Researcher: The target is a RICIN domain-containing protein from Actinoplanes.

Target sequence: MAGLAVVVLSPGIARAAAPSTGRWYTFENTATNYYAAVAGNSTVNGGKVIQWDGPYVPGNPGTYRTEQEWQVYDPDGDDWFFLINANSQKVMGVSGGATANGSGVIQWDRQNGNTDQQWTFVAQGASPSSTTNIPTSSLNYLKNRKSGRCLAVAGGNDGNDVRGQQLILFDCDMAHHQTGTDDRIWYAFRTV

Starting minibinder: MKLTEEERKLIEYNGRAALAIFLLEEYGISFEELERMSFEEIEERFGDSEAFQEFIRKMLKKM

The two are predicted to dock like this:
């Protein structure tokens, strides 16, 4: 039940509002078991996207972290999504619009048409050109439109990662990771 | 095996991928089937399994 709203606040500026409904997901890394989240509950442009603890806060029933909840929003219906952070309402993108392996992932104000902010989900073991329809629970690459590279945790397969580490782009290498866990494979789980 | 409410929430919310992958690999439970199960049902079905108990102990130790 996704909605699209476009709010034009003044002449010459188009700013789309966040969808009024949509599916909210967490993305848990299959190699590290950390979650894609915005560092420090940041609400500013350039806030780093990191790996962090899961949504449940131990010892605090009914308290859940929202900086690791992401809404999948496809305003053009073309299978390339913005990933909208529940806490900040900003979208996942790539620092400086960079495309190289190791480029840092950040949040930024949504800019329609900006392909460094657009992602698609490729199911593990599927063709690289698979559908963007995401079931409630699934294992996926998160592929960046501009770079063709995937969301990853540096060193995650070797235990050389750390809690709070910024996420990066890295070659998807899908032919070699069709089964099992990997630091480019994310478990997408619908929370609402 | 009987888990506390806190332990259930830790695994269910903070270790969901590890749980889903374990159940698939160990018992052949698809993700689609898992979506239709409560954690209580998982405990009832697998709680006496040594593999499940070891998986749970390892997960809780990491958390």
């Amino acid at each position: 039940m996704a909605g699209l709203a476009v709010v034009v606040l003044s002449p010459g500026i188009a700013r789309a509002a966040a969808p009024s409904t949509g599916r909210w997901y967490t993305f848990e890394n299959t190699a590290t078991n950390y979650y894609a989240a915005v560092a420090g509950n940041s609400t500013v442009n350039g806030g780093k996207v990191i790996q962090w603890d899961g949504p449940y806060v131990p010892g605090n029933p009914g308290t859940y972290r929202t900086e690791q909840e992401w809404q999948v929003y496809d305003p053009d219906g073309d299978d390339w999504f913005f990933l909208i952070n529940a806490n900040s309402q900003k979208v996942m993108g790539v620092s400086g619009g960079a495309t190289a392996n190791g480029s840092g992932v950040i949040q930024w104000d949504r800019q329609n048409g900006n392909t460094d902010q657009q992602w698609t989900f490729v199911a593990q073991g599927a063709s690289p050109s698979s559908t963007t329809n995401i079931p409630t629970s699934s294992l996926n690459y998160l592929k960046n439109r501009k770079s063709g590279r995937c969301l990853a945790v540096a060193g995650g397969n070797d235990g050389n990662d750390v809690r709070g580490q910024q996420l990066i782009l890295f070659d998807c290498d899908m032919a070699h990771h069709q089964t099992g866990t990997d630091d480019r494979i994310w478990y997408a789980f619908r929370t609402v | 095996m009987k888990l506390t409410e806190e332990e259930r929430k830790l695994i269910e919310y903070n270790g969901r991928a590890a749980l889903a992958i374990f159940l698939l690999e160990e018992y052949g439970i698809s993700f689609e089937e898992l979506e239709r199960m409560s954690f209580e049902e998982i405990e009832e079905r697998f709680g006496d399994s040594e593999a499940f108990q070891e998986f749970i102990r390892k997960m809780l130790k990491k958390m």

Modeller: All structures and binding changes here are computed, not measured, and reflect how a prediction model rates each variant's interface.

Researcher: What happens on changing the binder's glutamate 6 to isoleucine and asparagine 14 to serine?

Modeller: Both sit in the first helix. Glu6 hydrogen-bonds to the target's Tyr56 and Gly59 backbone and rests against Tyr56 and Pro58. Asn14 lies against target Gly54 and Tyr56, with hydrogen bonds involving backbone to Tyr35 and Tyr56. Predicted affinity decreases sharply, and no reliable binding arrangement emerges. Isoleucine's side chain cannot hydrogen-bond and serine is short, so either might loosen the hold on this loop.

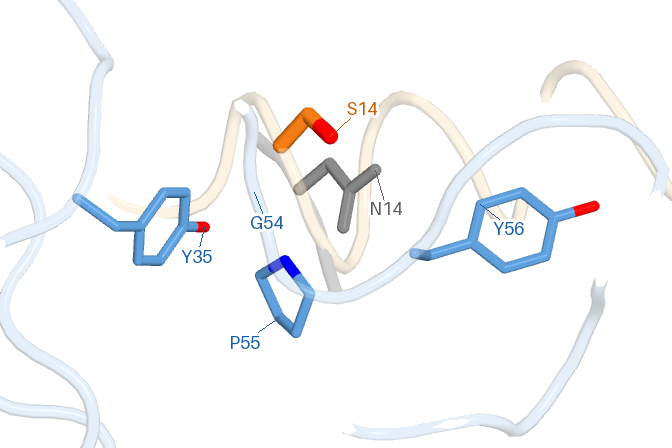
Asparagine 14 to serine near target Tyr35, Gly54 and Tyr56, with the old side chain gray, the new one orange and target residues blue. These views use one predicted model apiece and draw its polar contacts as dashes; the description keeps to bonds found in a majority of the models.

Researcher: What about glycine 15 to arginine with glutamate 35 to aspartate?

Modeller: Gly15 only grazes target Glu28 and Tyr35. Glu35, in the second helix, touches and hydrogen-bonds to target Ser137. The pair is predicted to be beneficial and becomes the parent. Arg15 lies against target Asn33 and hydrogen-bonds to its backbone, while Asp35 keeps a bond to Ser137. Binder Asn14 loses its bond to Tyr35. Arginine's reach plausibly adds an anchor, though the two changes are not separated.

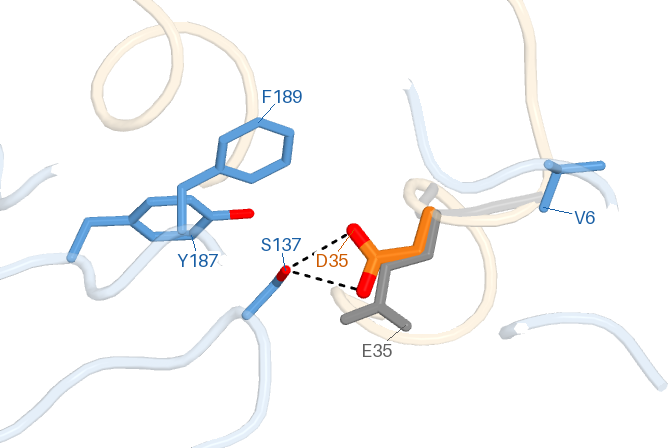
Glutamate 35 to aspartate near target Ser137 and Tyr187, with the old binder overlaid on the new pose.

Researcher: And leucine 10 to lysine with aspartate 35 to glutamate?

Modeller: Leu10 rests on target Tyr56, and Asp35 bonds to target Ser137. This design is far inferior by the score, with no dependable placement. The starting binder accommodates Glu35, so I suspect the lysine, which puts a charge where a hydrophobic side chain met an aromatic ring.

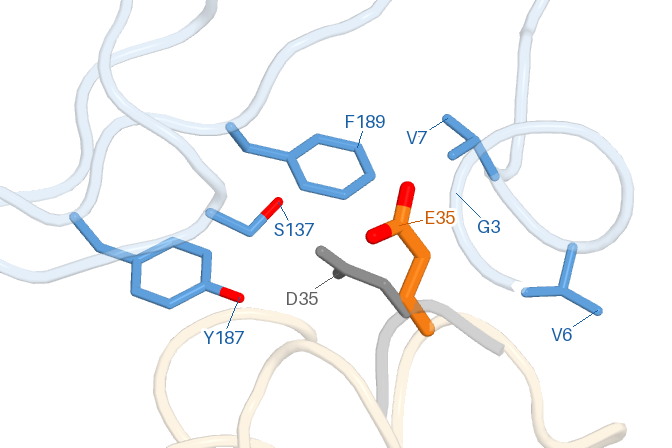
Aspartate 35 to glutamate near target Ser137 and Tyr187, overlaid on the parent's pose.

Researcher: How about leucine 10 to isoleucine and alanine 17 to valine?

Modeller: Leu10 contacts target Tyr56. Ala17, in the first helix, sits against target Glu28 and Tyr187, with a backbone hydrogen bond to Glu28. The pair is predicted to be strongly deleterious, leaving the binder's position uncertain. Both replacements branch close to the backbone, which suits helices less well, and valine may crowd the target.

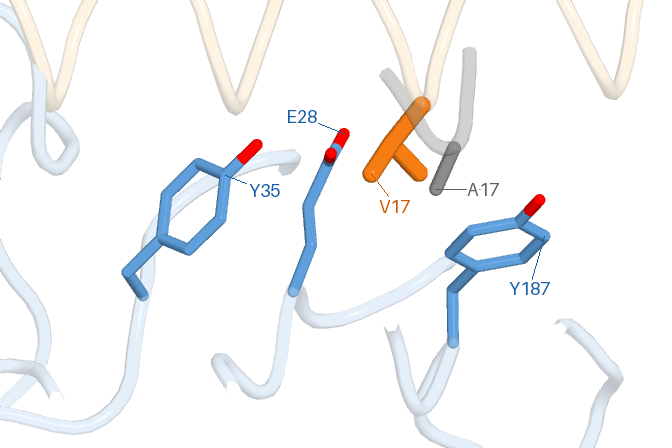
Alanine 17 to valine near target Glu28, Tyr35 and Tyr187, overlaid on the parent's pose.

Researcher: What do lysine 9 to leucine and alanine 20 to tyrosine do?

Modeller: Both are in the first helix, Lys9 against target Tyr56 and Pro61, and Ala20 against target Tyr187. Predicted affinity increases, making this the parent. The new residues keep the same partners. Leucine may suit those two rings better, and tyrosine may cover more of Tyr187, but neither can be credited alone.

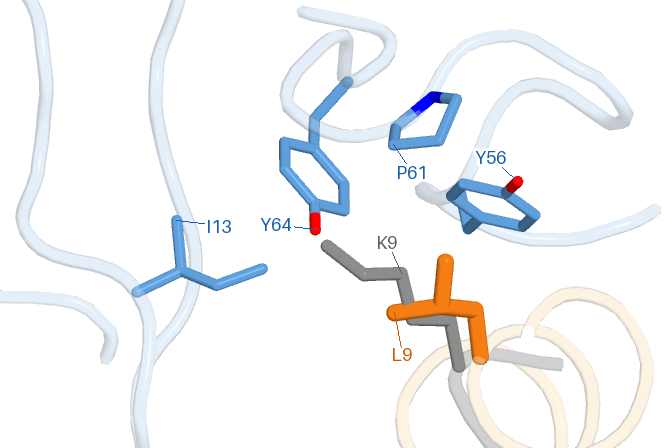
Lysine 9 to leucine near target Tyr56, Pro61 and Tyr64.

Researcher: What about arginine 15 to methionine?

Modeller: Arg15 touches target Asn33 and bonds to its backbone. The design is inferior by the score. Methionine keeps the contact but cannot donate that hydrogen bond, and a new bond from binder Tyr13 to target Ser10 does not compensate. This suggests that arginine's polar tip matters as well as its length.

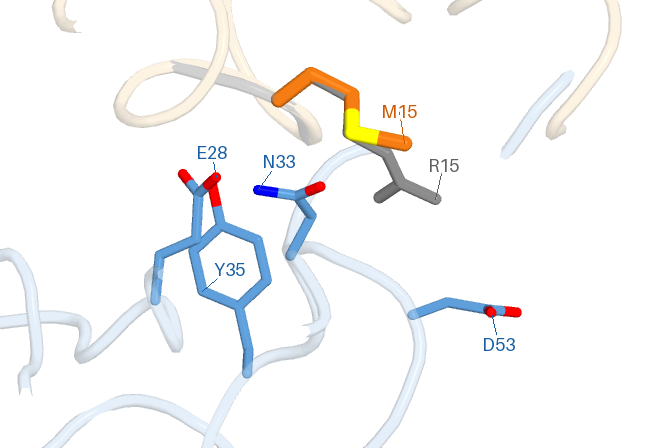
Arginine 15 to methionine near target Glu28, Asn33 and Tyr35.

Researcher: And tyrosine 20 to leucine with methionine 59 to histidine?

Modeller: Tyr20 lies on target Tyr187, while Met59, in the fourth helix, just brushes target Asn33. Predicted affinity falls steeply. Leu20 still meets Tyr187 and His59 stays marginal, but binder Phe31 loses contact with Tyr187. The tyrosine ring may organize this aromatic cluster, although histidine could also disturb the binder's fold.

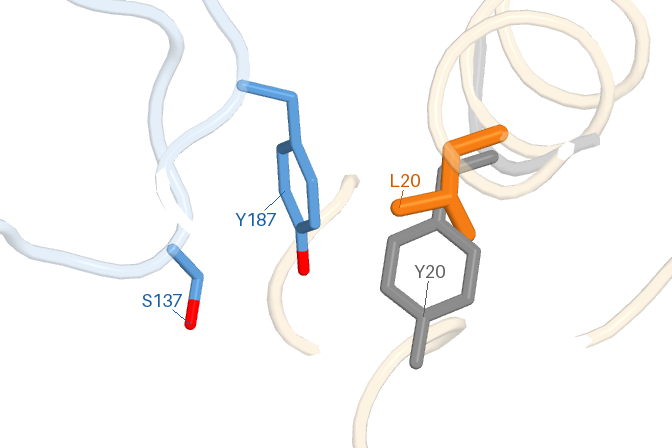
Tyrosine 20 to leucine near target Ser137 and Tyr187.

Researcher: What happens with alanine 17 to glycine?

Modeller: Ala17 presses against target Glu28 and Tyr187 and bonds to Glu28 through backbone. The change is predicted to be beneficial and is carried into the parent. Gly17 gives up the packing but keeps the hydrogen bond, and binder Asp35 gains a bond to the target's Ser137 backbone. Glycine usually destabilizes helices, but losing the methyl may let this one settle closer. That would also fit the earlier result with valine.

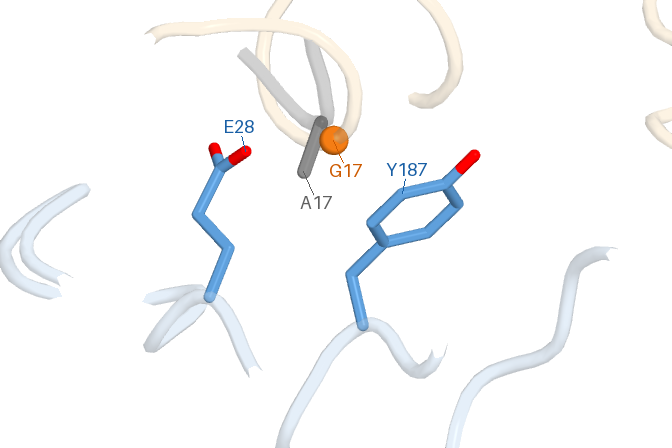
Alanine 17 to glycine near target Glu28 and Tyr187.

Researcher: How does asparagine 14 to phenylalanine fare?

Modeller: Asn14 contacts target Gly54 and Tyr56 and bonds to the Tyr56 backbone. The change is predicted to be neutral, so the parent stays. Phe14 loses the bond but spreads across Asp53, Gly54, Tyr56 and Pro58. Broader packing seems to offset the lost polar contact.

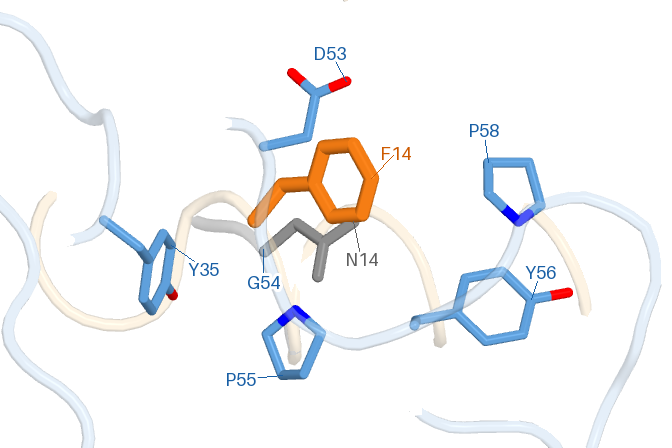
Asparagine 14 to phenylalanine near target Asp53, Gly54, Tyr56 and Pro58.

Researcher: What about tyrosine 20 to methionine with methionine 59 to phenylalanine?

Modeller: Tyr20 now touches target Ser137 as well as Tyr187, and Met59 skims target Asn33. The design is much inferior by the score. Met20 keeps only Tyr187, Phe59 remains peripheral, and binder Asp35 loses its contact with target Thr136 and its bond to the Ser137 backbone. Tyr20 may support that neighboring patch, but both designs replacing it also alter position 59, so the cause is unresolved.

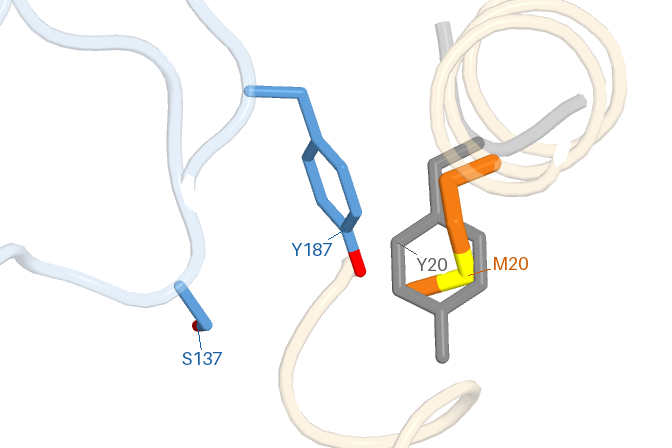
Tyrosine 20 to methionine near target Ser137 and Tyr187.

Researcher: And glutamate 6 to tryptophan with leucine 10 to tyrosine?

Modeller: Both old residues lie against target Tyr56 and Pro58, and Glu6 bonds to Tyr56 and the Gly59 backbone. Predicted affinity decreases. Trp6 hardly reaches Tyr56, Tyr10 keeps Tyr56 but not Pro58, and binder Leu9 leaves target Pro61. Binder Asn14 regains its bond to Tyr35. The bulky rings probably fit this loop less closely, and Glu6's hydrogen bonds are gone.

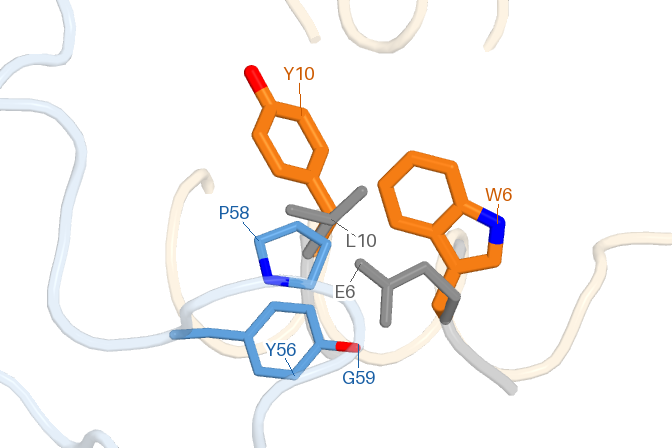
Glutamate 6 to tryptophan and leucine 10 to tyrosine near target Tyr56, Pro58 and Gly59.

Researcher: What does phenylalanine 31 to leucine do?

Modeller: Phe31, in the second helix, covers target Ser137, Ser138, Leu139 and Tyr187. The result is about level by the score, and the change is not kept. Leu31 touches only the serines, so the ring's further contacts appear dispensable in this parent.

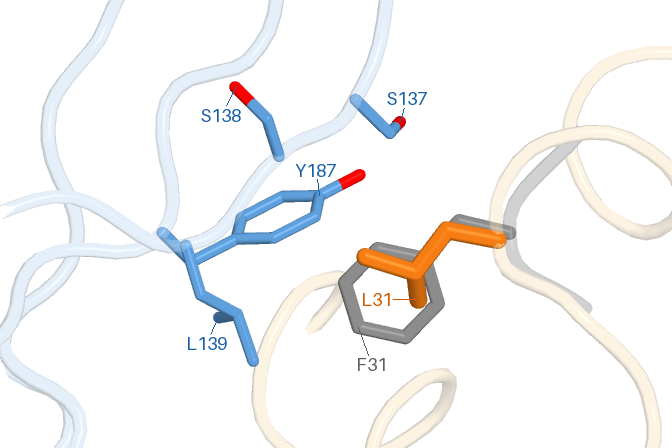
Phenylalanine 31 to leucine near target Ser137, Ser138, Leu139 and Tyr187.

Researcher: How about lysine 62 to asparagine?

Modeller: Lys62, near the end of the fourth helix, hydrogen-bonds to target Asn33. Predicted affinity is essentially unchanged, and lysine stays. Asn62 makes no lasting contact. A bond from a flexible side chain near the terminus probably contributes little.

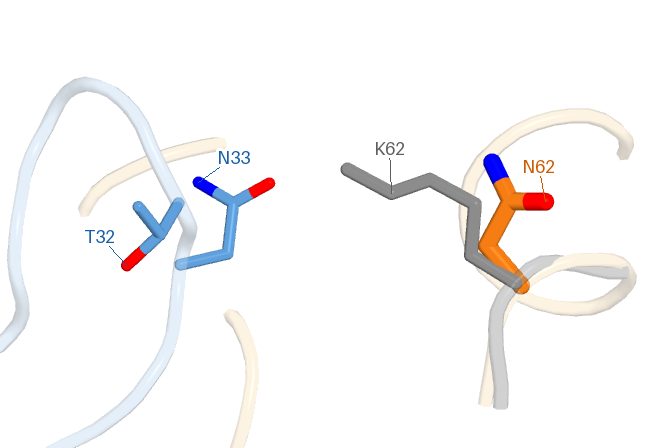
Lysine 62 to asparagine near target Thr32 and Asn33.

Researcher: And glutamate 25 to aspartate?

Modeller: Glu25, late in the first helix, has only a glancing contact with target Gly180. This is predicted to be neutral and is left out. The shorter aspartate has no consistent partner, but there was apparently little to lose.

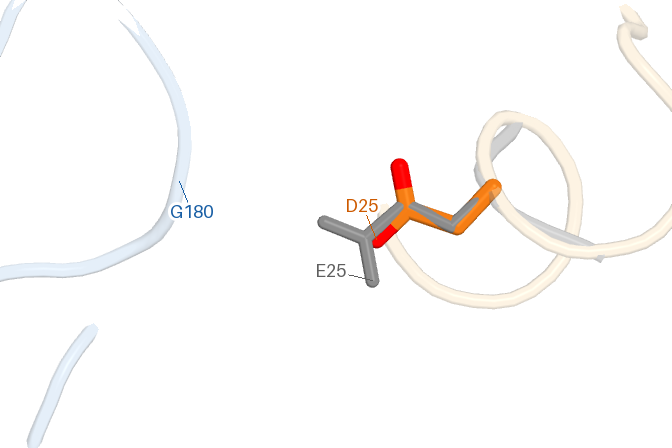
Glutamate 25 to aspartate near target Gly180.

Researcher: What about arginine 16 to lysine?

Modeller: Arg16, in the first helix, lies along target Tyr187 and Phe189, with a backbone hydrogen bond to Glu28. The design roughly ties with the parent by the score and does not replace it. Lysine preserves all these contacts, presumably because it too offers a long, positively charged side chain to the rings.

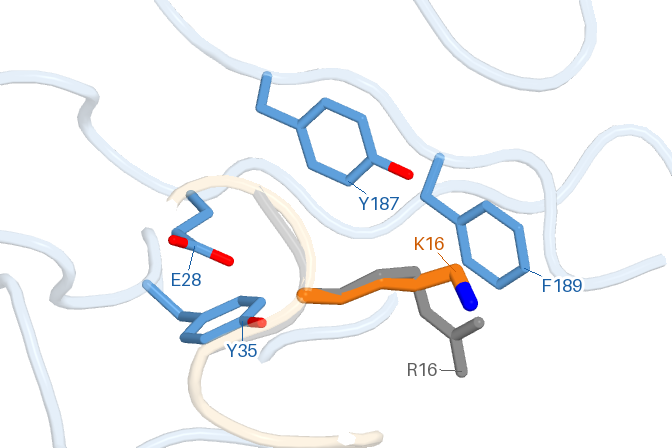
Arginine 16 to lysine near target Glu28, Tyr187 and Phe189.

Researcher: What follows from arginine 15 to glycine with phenylalanine 31 to tryptophan?

Modeller: Arg15 bonds to the target's Asn33 backbone, and Phe31 spans target Ser137 to Leu139 plus Tyr187. The pair is predicted to be highly deleterious. Gly15 leaves Asn33, though it and binder Asn14 gain backbone bonds to target Tyr35. Trp31 and binder Tyr20 both lose Ser137, while Asp35 loses Thr136 and the Ser137 backbone bond. Losing arginine probably hurts, as it did with methionine, and tryptophan may crowd its neighbors.

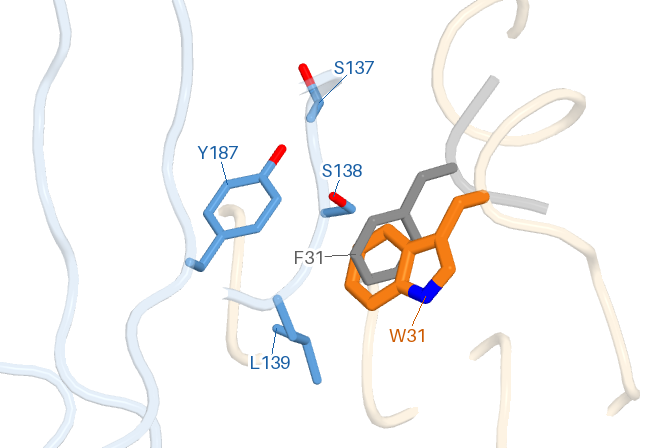
Phenylalanine 31 to tryptophan near target Ser137, Ser138, Leu139 and Tyr187.

Researcher: And asparagine 14 to arginine?

Modeller: Asn14 meets target Gly54 and Tyr56, bonding to the latter's backbone. Predicted affinity holds about steady, so asparagine remains. Arg14 keeps that bond, shifts its packing to Asp53 and Pro58, and forms a salt bridge with Asp53. The charge pair may only repay the lost packing and the cost of shedding water.

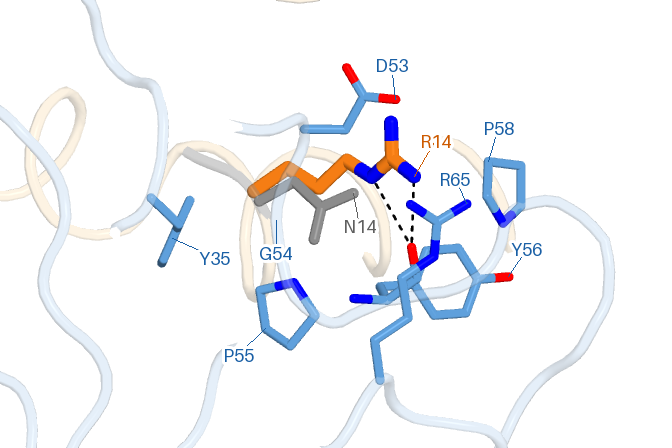
Asparagine 14 to arginine near target Asp53, Tyr56 and Pro58.

Researcher: What about asparagine 14 to serine with arginine 16 to tyrosine?

Modeller: Asn14 holds target Gly54 and Tyr56, while Arg16 contacts target Tyr187, Phe189 and Glu28. Predicted affinity drops greatly, and the model finds no convincing complex. Serine may be too small, or tyrosine too rigid beside the target's rings. Both designs containing Ser14 lose their placement, but each carries another change.

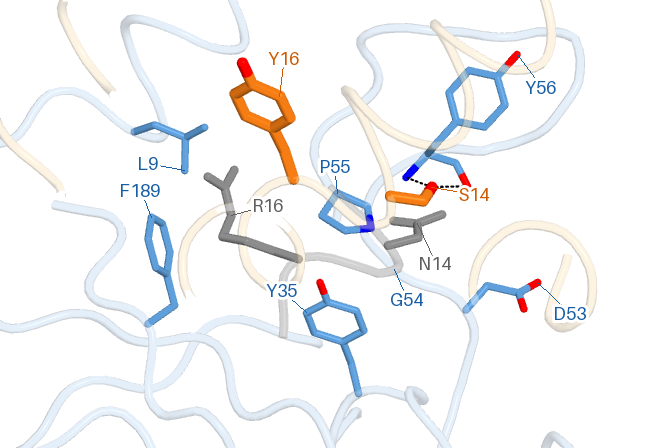
Asparagine 14 to serine and arginine 16 to tyrosine near target Gly54, Tyr56 and Phe189.

Researcher: Which design is best overall?

Modeller: The parent that emerges from alanine 17 to glycine. It also carries lysine 9 to leucine, glycine 15 to arginine, alanine 20 to tyrosine and glutamate 35 to aspartate. It is far superior to the start by the score, with a confidently predicted interface.

Final sequence: MKLTEEERLLIEYNRRGALYIFLLEEYGISFEELDRMSFEEIEERFGDSEAFQEFIRKMLKKM

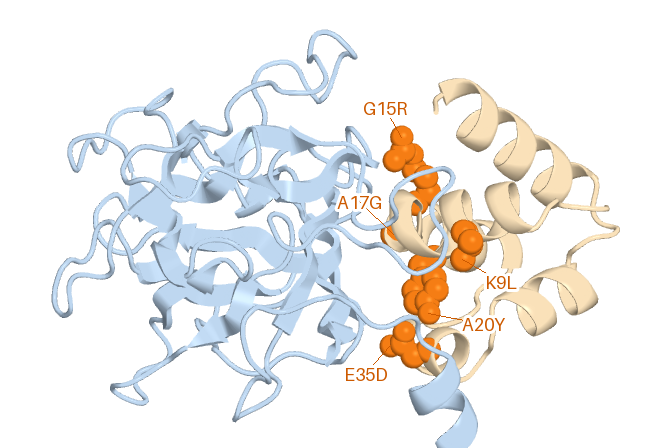
The whole final complex, with the target pale blue, the binder pale orange and side chains differing from the start as orange spheres.

Researcher: What does this target want from a binder?

Modeller: The predictions favor a first helix that links several target patches. Against the target's Tyr56 loop, they favor a hydrogen-bonding glutamate at binder position 6 and leucines at 9 and 10, though these are tested only in pairs. Position 14 accepts asparagine, phenylalanine or arginine. Binder Tyr13 and Ile21 also make contacts but are never varied.

The clearest preferences are arginine at binder position 15, reaching the target's Asn33 backbone, and glycine at 17, close to target Glu28. Around target Tyr187 and Ser137, the predictions favor arginine or lysine at 16, probably tyrosine at 20, phenylalanine or leucine at 31, and a hydrogen-bonding aspartate at 35. Positions 25 and 62 seem to matter little.

They argue against removing the polar tip at 15. More tentatively, they disfavor bulky rings at 6 and 10, lysine or isoleucine at 10, serine at 14, tyrosine at 16, valine at 17 and tryptophan at 31.